# Substitutions at the interface of a nanobody with a bacterial DUF3168 protein

## The starting interface

The starting design was a 117-residue nanobody (VHH) modelled against a bacterial DUF3168 domain-containing protein. All structures and binding effects described here came from computation, not experiment.

Target sequence: MATRQQIRASIRTLIAGFFTSAFDYRPGQLFDDELPCASTYFESGESQRDFDDDAETTAQLAIEILARTSGTPDTELDALARQVEQAIRADNTLGGLVDQVVRTGFQYDRDPESLDASLTLYFKVQYTDED

Starting design: DVQLVESGGGVVQPGGSLRLSCVASGYTSSINAMGWYRQAPGKEREKVAHIIQSGTAYYADSAKGRFTISRDESKNTVYLQMNSLRPEDTAAYYCRANDFLTGREYWGQGTLVTVSS

Backbone model:
């Protein structure tokens, strides 16, 4: 059984060693001192309940990687993403907190006027929900 | 809380070398990055280098090729090896640590580096 807060915290703990900073969703401007960073947040979820009050939830979770690049943004972002994906694959139940975490997609966001670029990794998380 | 204590500052001639140390103590298990900043009189504090828990190091342009950041295997001590020192490297050098659970940053009290004839 798990809450959304517990799942986010477990993922941050798993990946924080690859980044200068690790956050939940954080609006606002990032500073050079925080990069490379990762933000972990839920996008959406769908639950089914029965008479037990517990829900089986399937949710979409994002890990957004932001880096200041040196002109090869995809290569630099891919190296960080590989570390995240390997860590999650090695512990795809988050120590038994969830039933599974599976990578389902990705999205790059590049600004040609900036060395800052991002790669968001999307995951499906299936768990017994206590929220 | 985390406490940071710097050492290794001093007076050195141009072209000389110094090694700064920063020891972290307290609740250090969620520290994911440590590094060095410096501030010369009348100037803004600027990053020199930092190292993240995975071992990747990042340097300011002014430090590349001359300074090396490294970490003790315990991961509670960070070093800055400064070679080919120049008068413009004269500053107070501060250790910084980032905590990924709280989002807090911690600073040491600084160690003075003076490069002069």
């Amino acid at each position: 059984m798990a809450t959304r807060q517990q799942i986010r915290a477990s993922i941050r703990t798993l990946i924080a060693g690859f980044f200068t900073s690790a956050f939940d969703y954080r609006p606002g401007q990032l500073f050079d001192d925080e990069l490379p960073c990762a933000s972990t947040y839920f996008e959406s979820g769908e639950s089914q309940r029965d008479f037990d009050d517990d829900a089986e939830t399937t949710a979409q979770l994002a890990i957004e990687i932001l880096a200041r690049t040196s002109g090869t943004p995809d290569t630099e972002l891919d190296a960080l993403a590989r570390q995240v994906e390997q860590a999650i694959r090695a512990d795809n139940t988050l120590g038994g907190l969830v039933d599974q975490v599976v990578r389902t997609g990705f999205q790059y966001d590049r600004d040609p006027e900036s060395l800052d670029a991002s790669l968001t990794l999307y995951f499906k998380v299936q768990y017994t929900d206590e929220d | 809380d985390v406490q940071l204590v710097e050492s290794g500052g001093g007076v050195v001639q141009p072209g000389g070398s110094l090694r700064l140390s920063c020891v972290a103590s307290g609740y250090t298990s969620s520290i994911n990055a440590m590094g060095w900043y410096r501030q010369a009189p009348g100037k803004e504090r600027e990053k020199v280098a930092h190292i993240i828990q995975s071992g990747t190091a990042y340097y300011a342009d002014s430090a590349k090729g001359r300074f090396t950041i490294s970490r003790d295997e315990s991961k509670n001590t960070v070093y800055l090896q400064m070679n080919s020192l120049r008068p413009e490297d004269t500053a107070a050098y501060y250790c910084r640590a980032n905590d990924f659970l709280t989002g807090r940053e911690y600073w040491g009290q600084g160690t003075l580096v003076t490069v002069s004839s």

Numbering is sequential along each chain and follows no antibody scheme. The nanobody sat over the end of a target helix (Thr13 to Phe18) and the following loop (Phe19 and Thr20), which all three CDRs touched. At a neighbouring patch, binder Tyr37 and Arg96 engaged target Asp33, and binder Tyr58 rested against target Pro36.

## CDR2 and the adjacent loops

The first mutant was Ile52Val+Leu101Tyr. Ile52 in CDR2 had lain against target Phe18, Phe19 and Thr20, while Leu101 in CDR3 had grazed target Thr13. The result was a large predicted gain, and this mutant became the working design. Val52 still touched Phe18 and Phe19, Tyr101 made no lasting contact, and binder Gln53 gained a main-chain hydrogen bond to target Gly17. The smaller valine may have let CDR2 settle closer to the helix end, although neither substitution was tested alone.

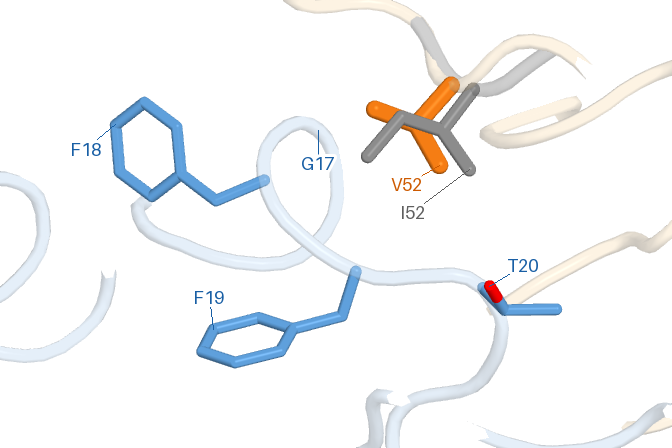
Ile52Val beside target Gly17 to Thr20, with the old side chain in gray, the new one in orange and target residues in blue. Dashes in these pictures mark polar contacts in a single prediction; only those that persist from model to model count as bonds in the text.

Ala33Asp+Gln53Ala changed a CDR1 alanine that touched target Thr20 and the CDR2 glutamine bonded to target Gly17. It ranked lower than the working design and was dropped. The nanobody adopted a different pose, with Asp33 hydrogen-bonded to target Asn92 and Ala53 to target Ala90. A carboxylate is costly to bury, which may have disfavored the original fit against Thr20.

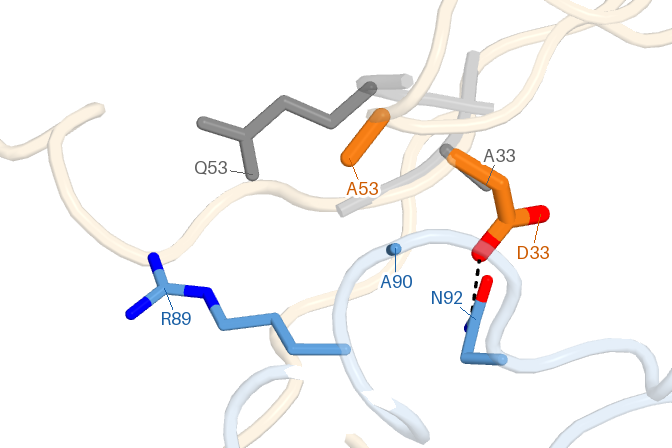
Ala33Asp+Gln53Ala near target Arg89, Ala90 and Asn92, with the working design superimposed on the mutant's pose.

In Ser54Phe+Tyr58Gly, both substitutions fell in CDR2. Ser54 had hydrogen-bonded to the backbone of target Gly17 and touched Phe18, and Tyr58 had covered target Pro36. The pair was predicted to be strongly deleterious and was not kept. No reliable pose emerged. Phenylalanine may have crowded the helix end, while glycine would have given up the ring contact with proline.

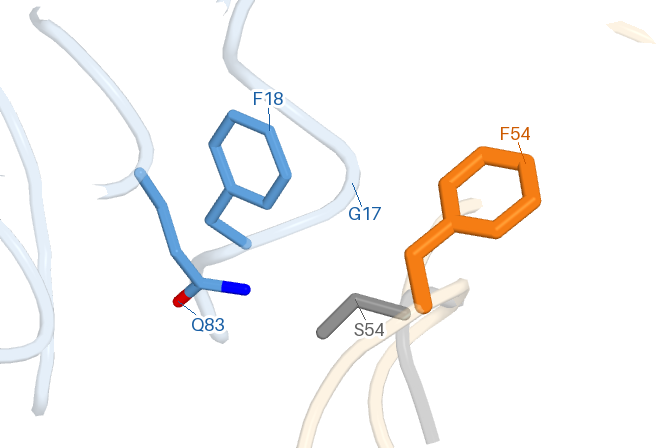
Ser54Phe overlaid on the working design's pose, with target Gly17, Phe18 and Gln83.

## CDR3 and the target helix

Ser54Val+Phe100Glu altered the same serine together with CDR3 Phe100, which had leaned on target Thr13 and Ala16. A large predicted loss ruled it out, and the nanobody could not be placed with confidence. Valine lacks serine's hydroxyl, and glutamate put a charge where a ring had met small helix side chains, so either could have been responsible.

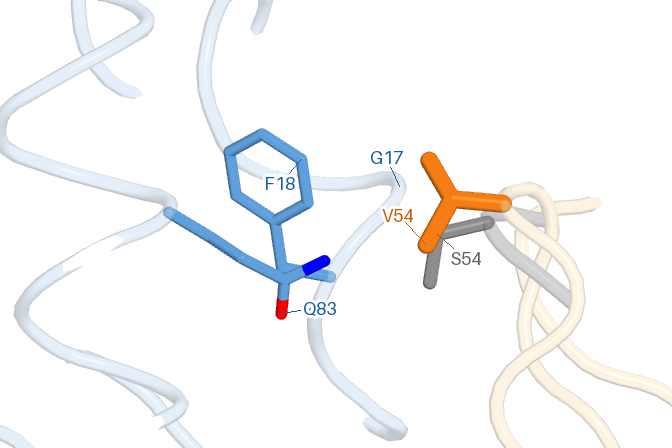
Ser54Val with target Gly17, Phe18 and Gln83.

Tyr101Leu+Arg104Glu replaced two CDR3 residues that had no persistent target contact. It was predicted to be neutral, and the working design stayed as it was. Leu101 brushed target Thr13, Glu104 found no steady partner, and binder Ala33 lost its contact with target Thr20. Both substituted positions appeared peripheral, which indirectly pointed to Val52 as the source of the earlier gain.

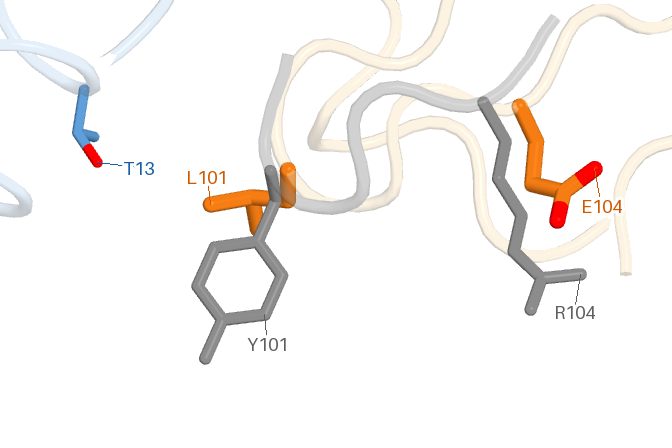
Tyr101Leu+Arg104Glu with target Thr13.

## The helix end and the Thr20 loop

Asn32Pro+Val52Ala removed a CDR1 asparagine that hydrogen-bonded to the backbone of target Ala16, Phe19 and Thr20, and shortened the valine lying against target Phe18 and Phe19. The mutant ranked far lower and was discarded. It had no dependable pose. Proline cannot supply the amide's hydrogen bonds and may have distorted CDR1, and alanine may have left a gap.

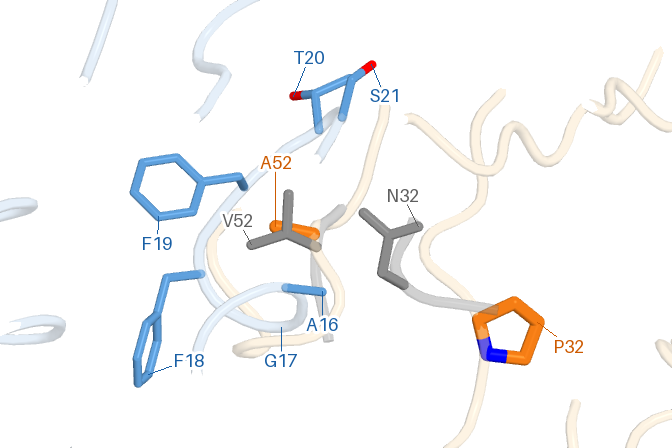
Asn32Pro+Val52Ala overlaid on the working design's pose, with target Ala16 to Ser21.

Asn98Ser+Phe100Ile involved CDR3, where Asn98 had bonded to the backbone of target Thr20 and Phe100 had contacted the helix. This gave a large predicted loss and was not carried forward. The placement was uncertain, but serine may have been too short to reach Thr20, and branched isoleucine may have fitted the helix less well than a flat ring.

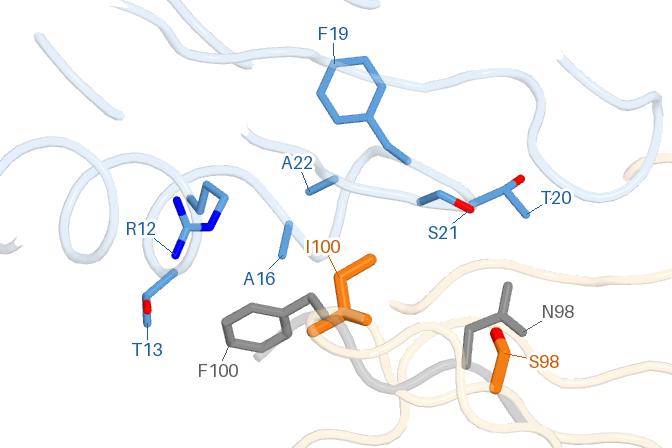
Asn98Ser+Phe100Ile with target Arg12, Thr13, Ala16 and Phe19 to Ala22.

Ser54Met+Phe100Lys put long, flexible side chains at the positions facing target Gly17 and Phe18, and Thr13 and Ala16, respectively. It was predicted to be strongly deleterious and was set aside. No convincing complex formed. With lysine faring like glutamate at position 100, the sign of the charge seemed unimportant, although both mutants had also lost Ser54.

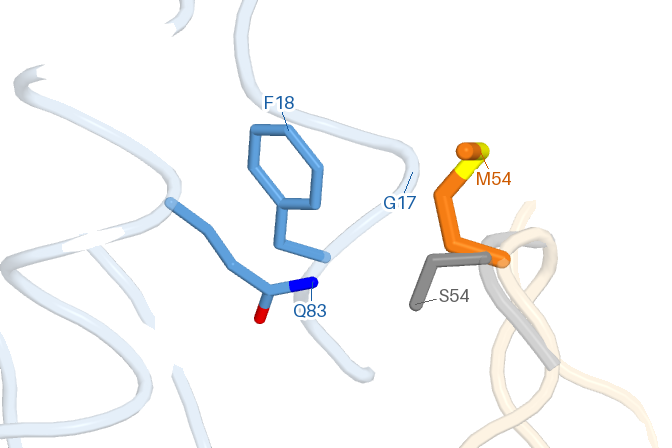
Ser54Met with target Gly17, Phe18 and Gln83.

Ser54Asn+Tyr58His kept a polar residue beside target Gly17 and a ring beside target Pro36. It ranked far below the working design, which was retained. The pose was unresolved. Asparagine may not have matched serine's hydrogen-bond geometry, and histidine offers proline a smaller, more polar face than tyrosine does.

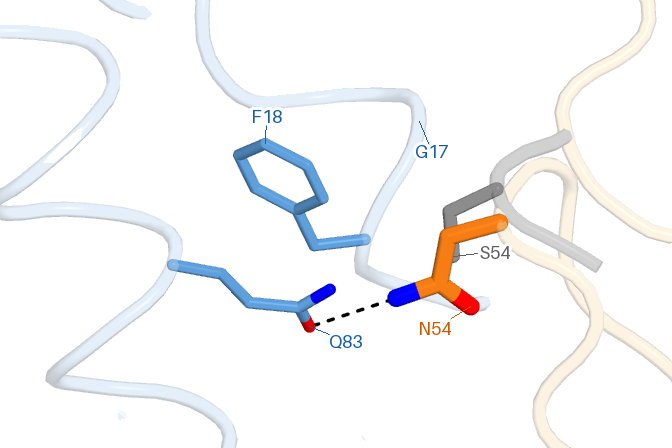
Ser54Asn with target Gly17, Phe18 and Gln83.

Asn32Ala+Arg96Leu replaced the CDR1 amide bonded to the target backbone and the CDR3 arginine salt-bridged to target Asp33. The predicted loss was large, and the mutant was dropped. The nanobody moved so that Ala32 touched target Asn92, while Leu96 had no stable contact. The lost polar interactions had probably helped to fix the original orientation.

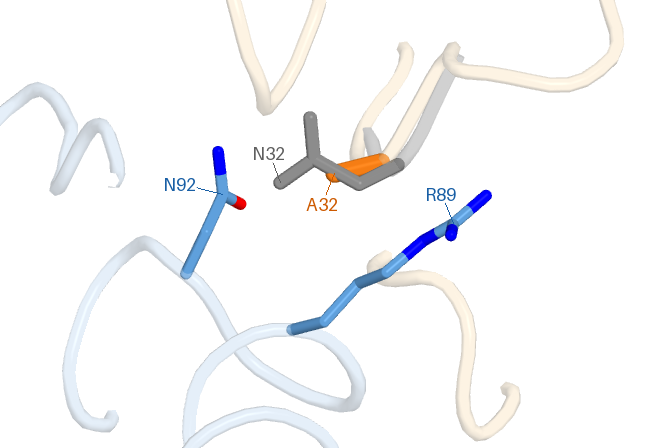
Asn32Ala near target Arg89 and Asn92, with the working design superimposed on the mutant's pose.

Ser54Gly+Asn98Asp changed the side chains that bonded to the backbone of target Gly17 and Thr20. It was predicted to be strongly deleterious and was not adopted. No trustworthy pose was found. Neither glycine nor charged aspartate has a side-chain hydrogen-bond donor, so target carbonyls may have been left without partners.

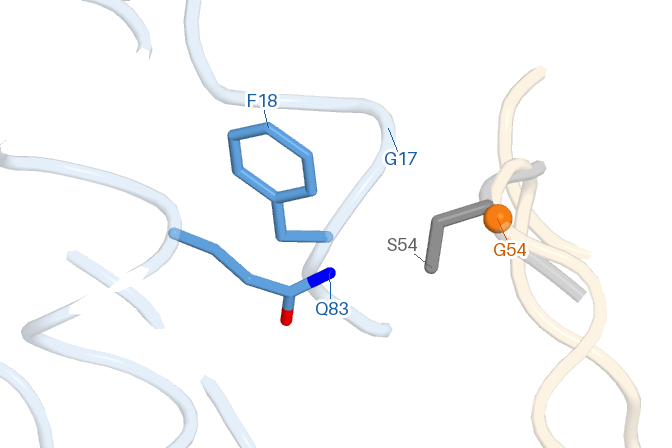
Ser54Gly overlaid on the working design's pose, with target Gly17, Phe18 and Gln83.

His50Ser+Val52Thr affected CDR2, where His50 had touched and hydrogen-bonded to target Thr20, and Val52 had met target Phe18 and Phe19. It ranked far lower, leaving the working design unchanged. Its position on the target was poorly defined. Serine probably lacked histidine's reach, and threonine, though shaped like valine, may have brought a hydroxyl into a nonpolar contact.

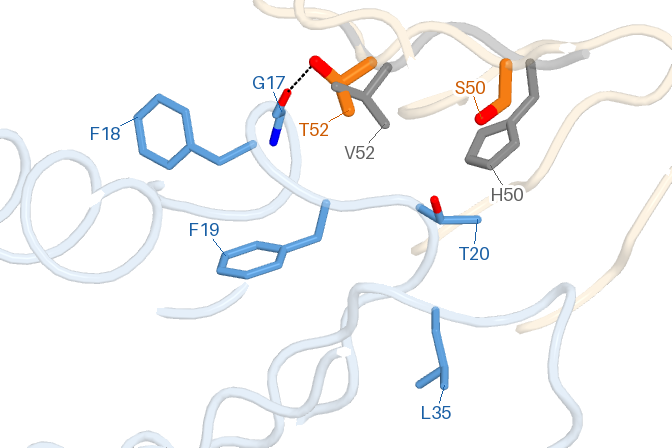
His50Ser+Val52Thr with target Gly17 to Thr20 and Leu35.

## The Asp33 patch and the helix face

In Gln53Arg+Glu105Lys, the CDR2 glutamine had contacted target Gly17, and the CDR3 glutamate had sat near the like charge of target Asp33. The pair was predicted to be beneficial and became the working design. Arg53 preserved the Gly17 contacts, and Lys105 had no steady partner. Binder Arg96 added a hydrogen bond to the Asp33 backbone, while binder Ala33 no longer touched target Thr20. Relief of charge repulsion was a plausible cause, although a contribution from Arg53 could not be excluded.

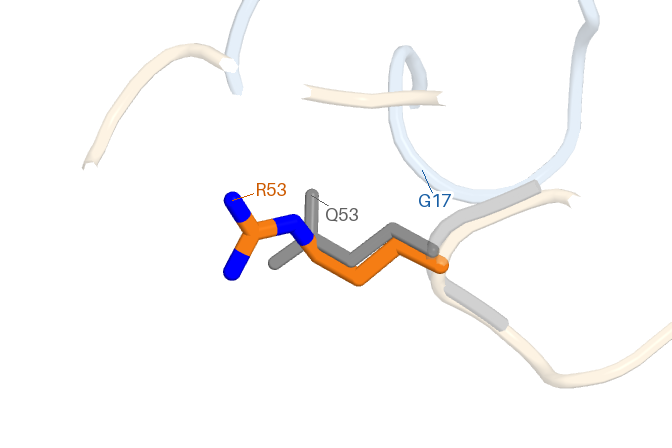
Gln53Arg with target Gly17.

Ser54Arg+Phe100Glu was made on this new background, in which Ser54 still bonded to target Gly17, and Phe100 lay along target Arg12, Thr13 and Ala16 with its backbone bonded to Arg12. A large predicted loss followed, and the mutant was discarded. No pose could be assigned reliably. Arginine may have been too bulky for the helix end, and glutamate a poor replacement for the ring.

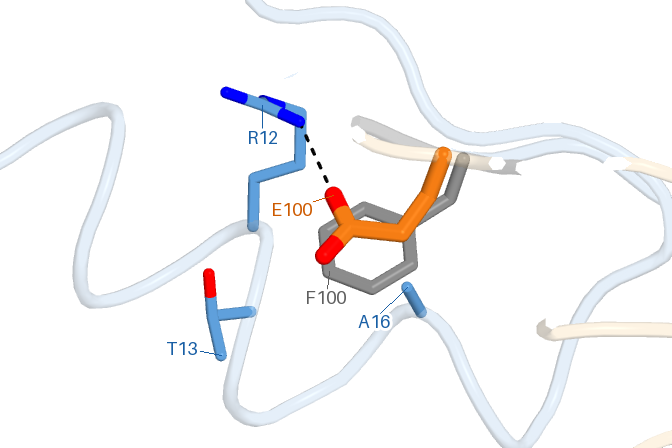
Phe100Glu with target Arg12, Thr13 and Ala16.

Tyr58Asn+Phe100Trp removed the ring on target Pro36 and enlarged the one on the target helix. The mutant ranked far lower and was not kept. It lacked a well-defined pose. Tryptophan may have been too large, but the loss of Tyr58 could equally have explained the result.

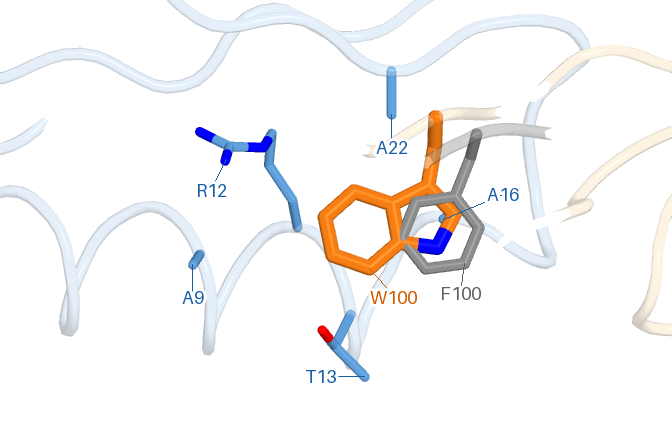
Phe100Trp with target Ala9, Arg12, Thr13, Ala16 and Ala22.

Tyr101Leu+Gly103Glu changed a CDR3 tyrosine that skimmed target Arg12 and a glycine with no lasting contact. The effect was predicted to be neutral, so the working design stood. Leu101 also skimmed Arg12, while Glu103 formed a salt bridge with it and touched target Phe23. The contacts did not explain the absence of a gain, though exposed salt bridges often add little.

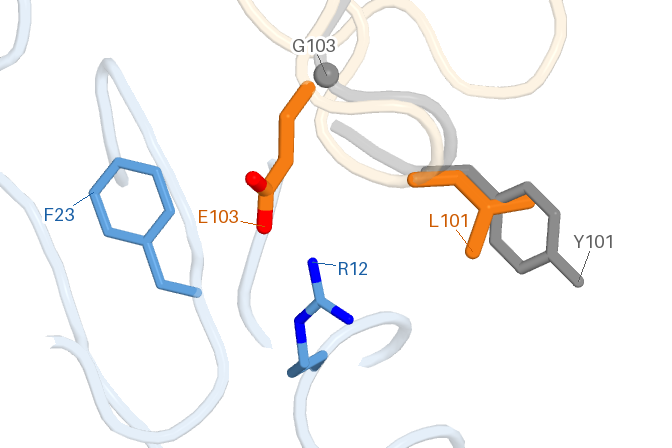
Tyr101Leu+Gly103Glu with target Arg12 and Phe23.

## The interface as a whole

The best design was Ile52Val+Gln53Arg+Leu101Tyr+Glu105Lys. It ranked far higher than the starting design, and its interface was predicted with moderate confidence.

Final design: DVQLVESGGGVVQPGGSLRLSCVASGYTSSINAMGWYRQAPGKEREKVAHIVRSGTAYYADSAKGRFTISRDESKNTVYLQMNSLRPEDTAAYYCRANDFYTGRKYWGQGTLVTVSS

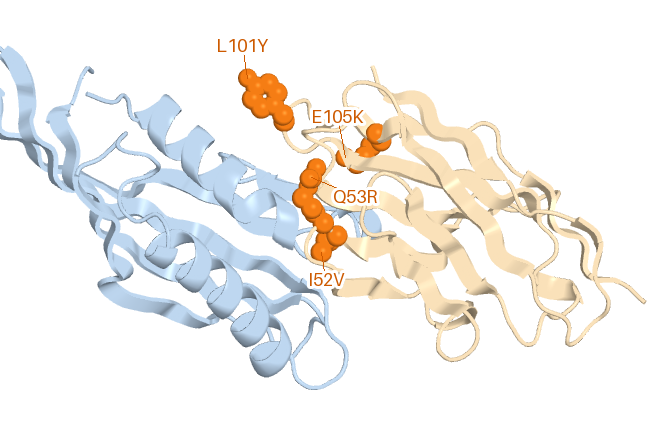
The final complex, with the target in pale blue, the binder in pale orange and side chains that differ from the start as orange spheres.

Because substitutions came in pairs, preferences at single positions remained inferences. The predictions favored a binder that met the exposed backbone of the target's helix end and loop with the short polar side chains of Asn32, Ser54 and Asn98, supported by His50 on target Thr20. Around these, they favored compact, nonpolar Val52 against target Phe18 and Phe19, aromatic Tyr58 on target Pro36, and Phe100 along the helix. Near target Asp33, they favored the Arg96 salt bridge with no acidic residue at binder position 105.

Binder positions 101, 103 and 104 tolerated the changes tried, and position 53, which bonded through its backbone, accepted arginine. The predictions argued against aspartate at binder position 33, alanine or threonine at 52, and replacing the polar or aromatic anchors. The evidence was most extensive for Ser54 and Phe100, where every mutant that altered either residue gave a large predicted loss.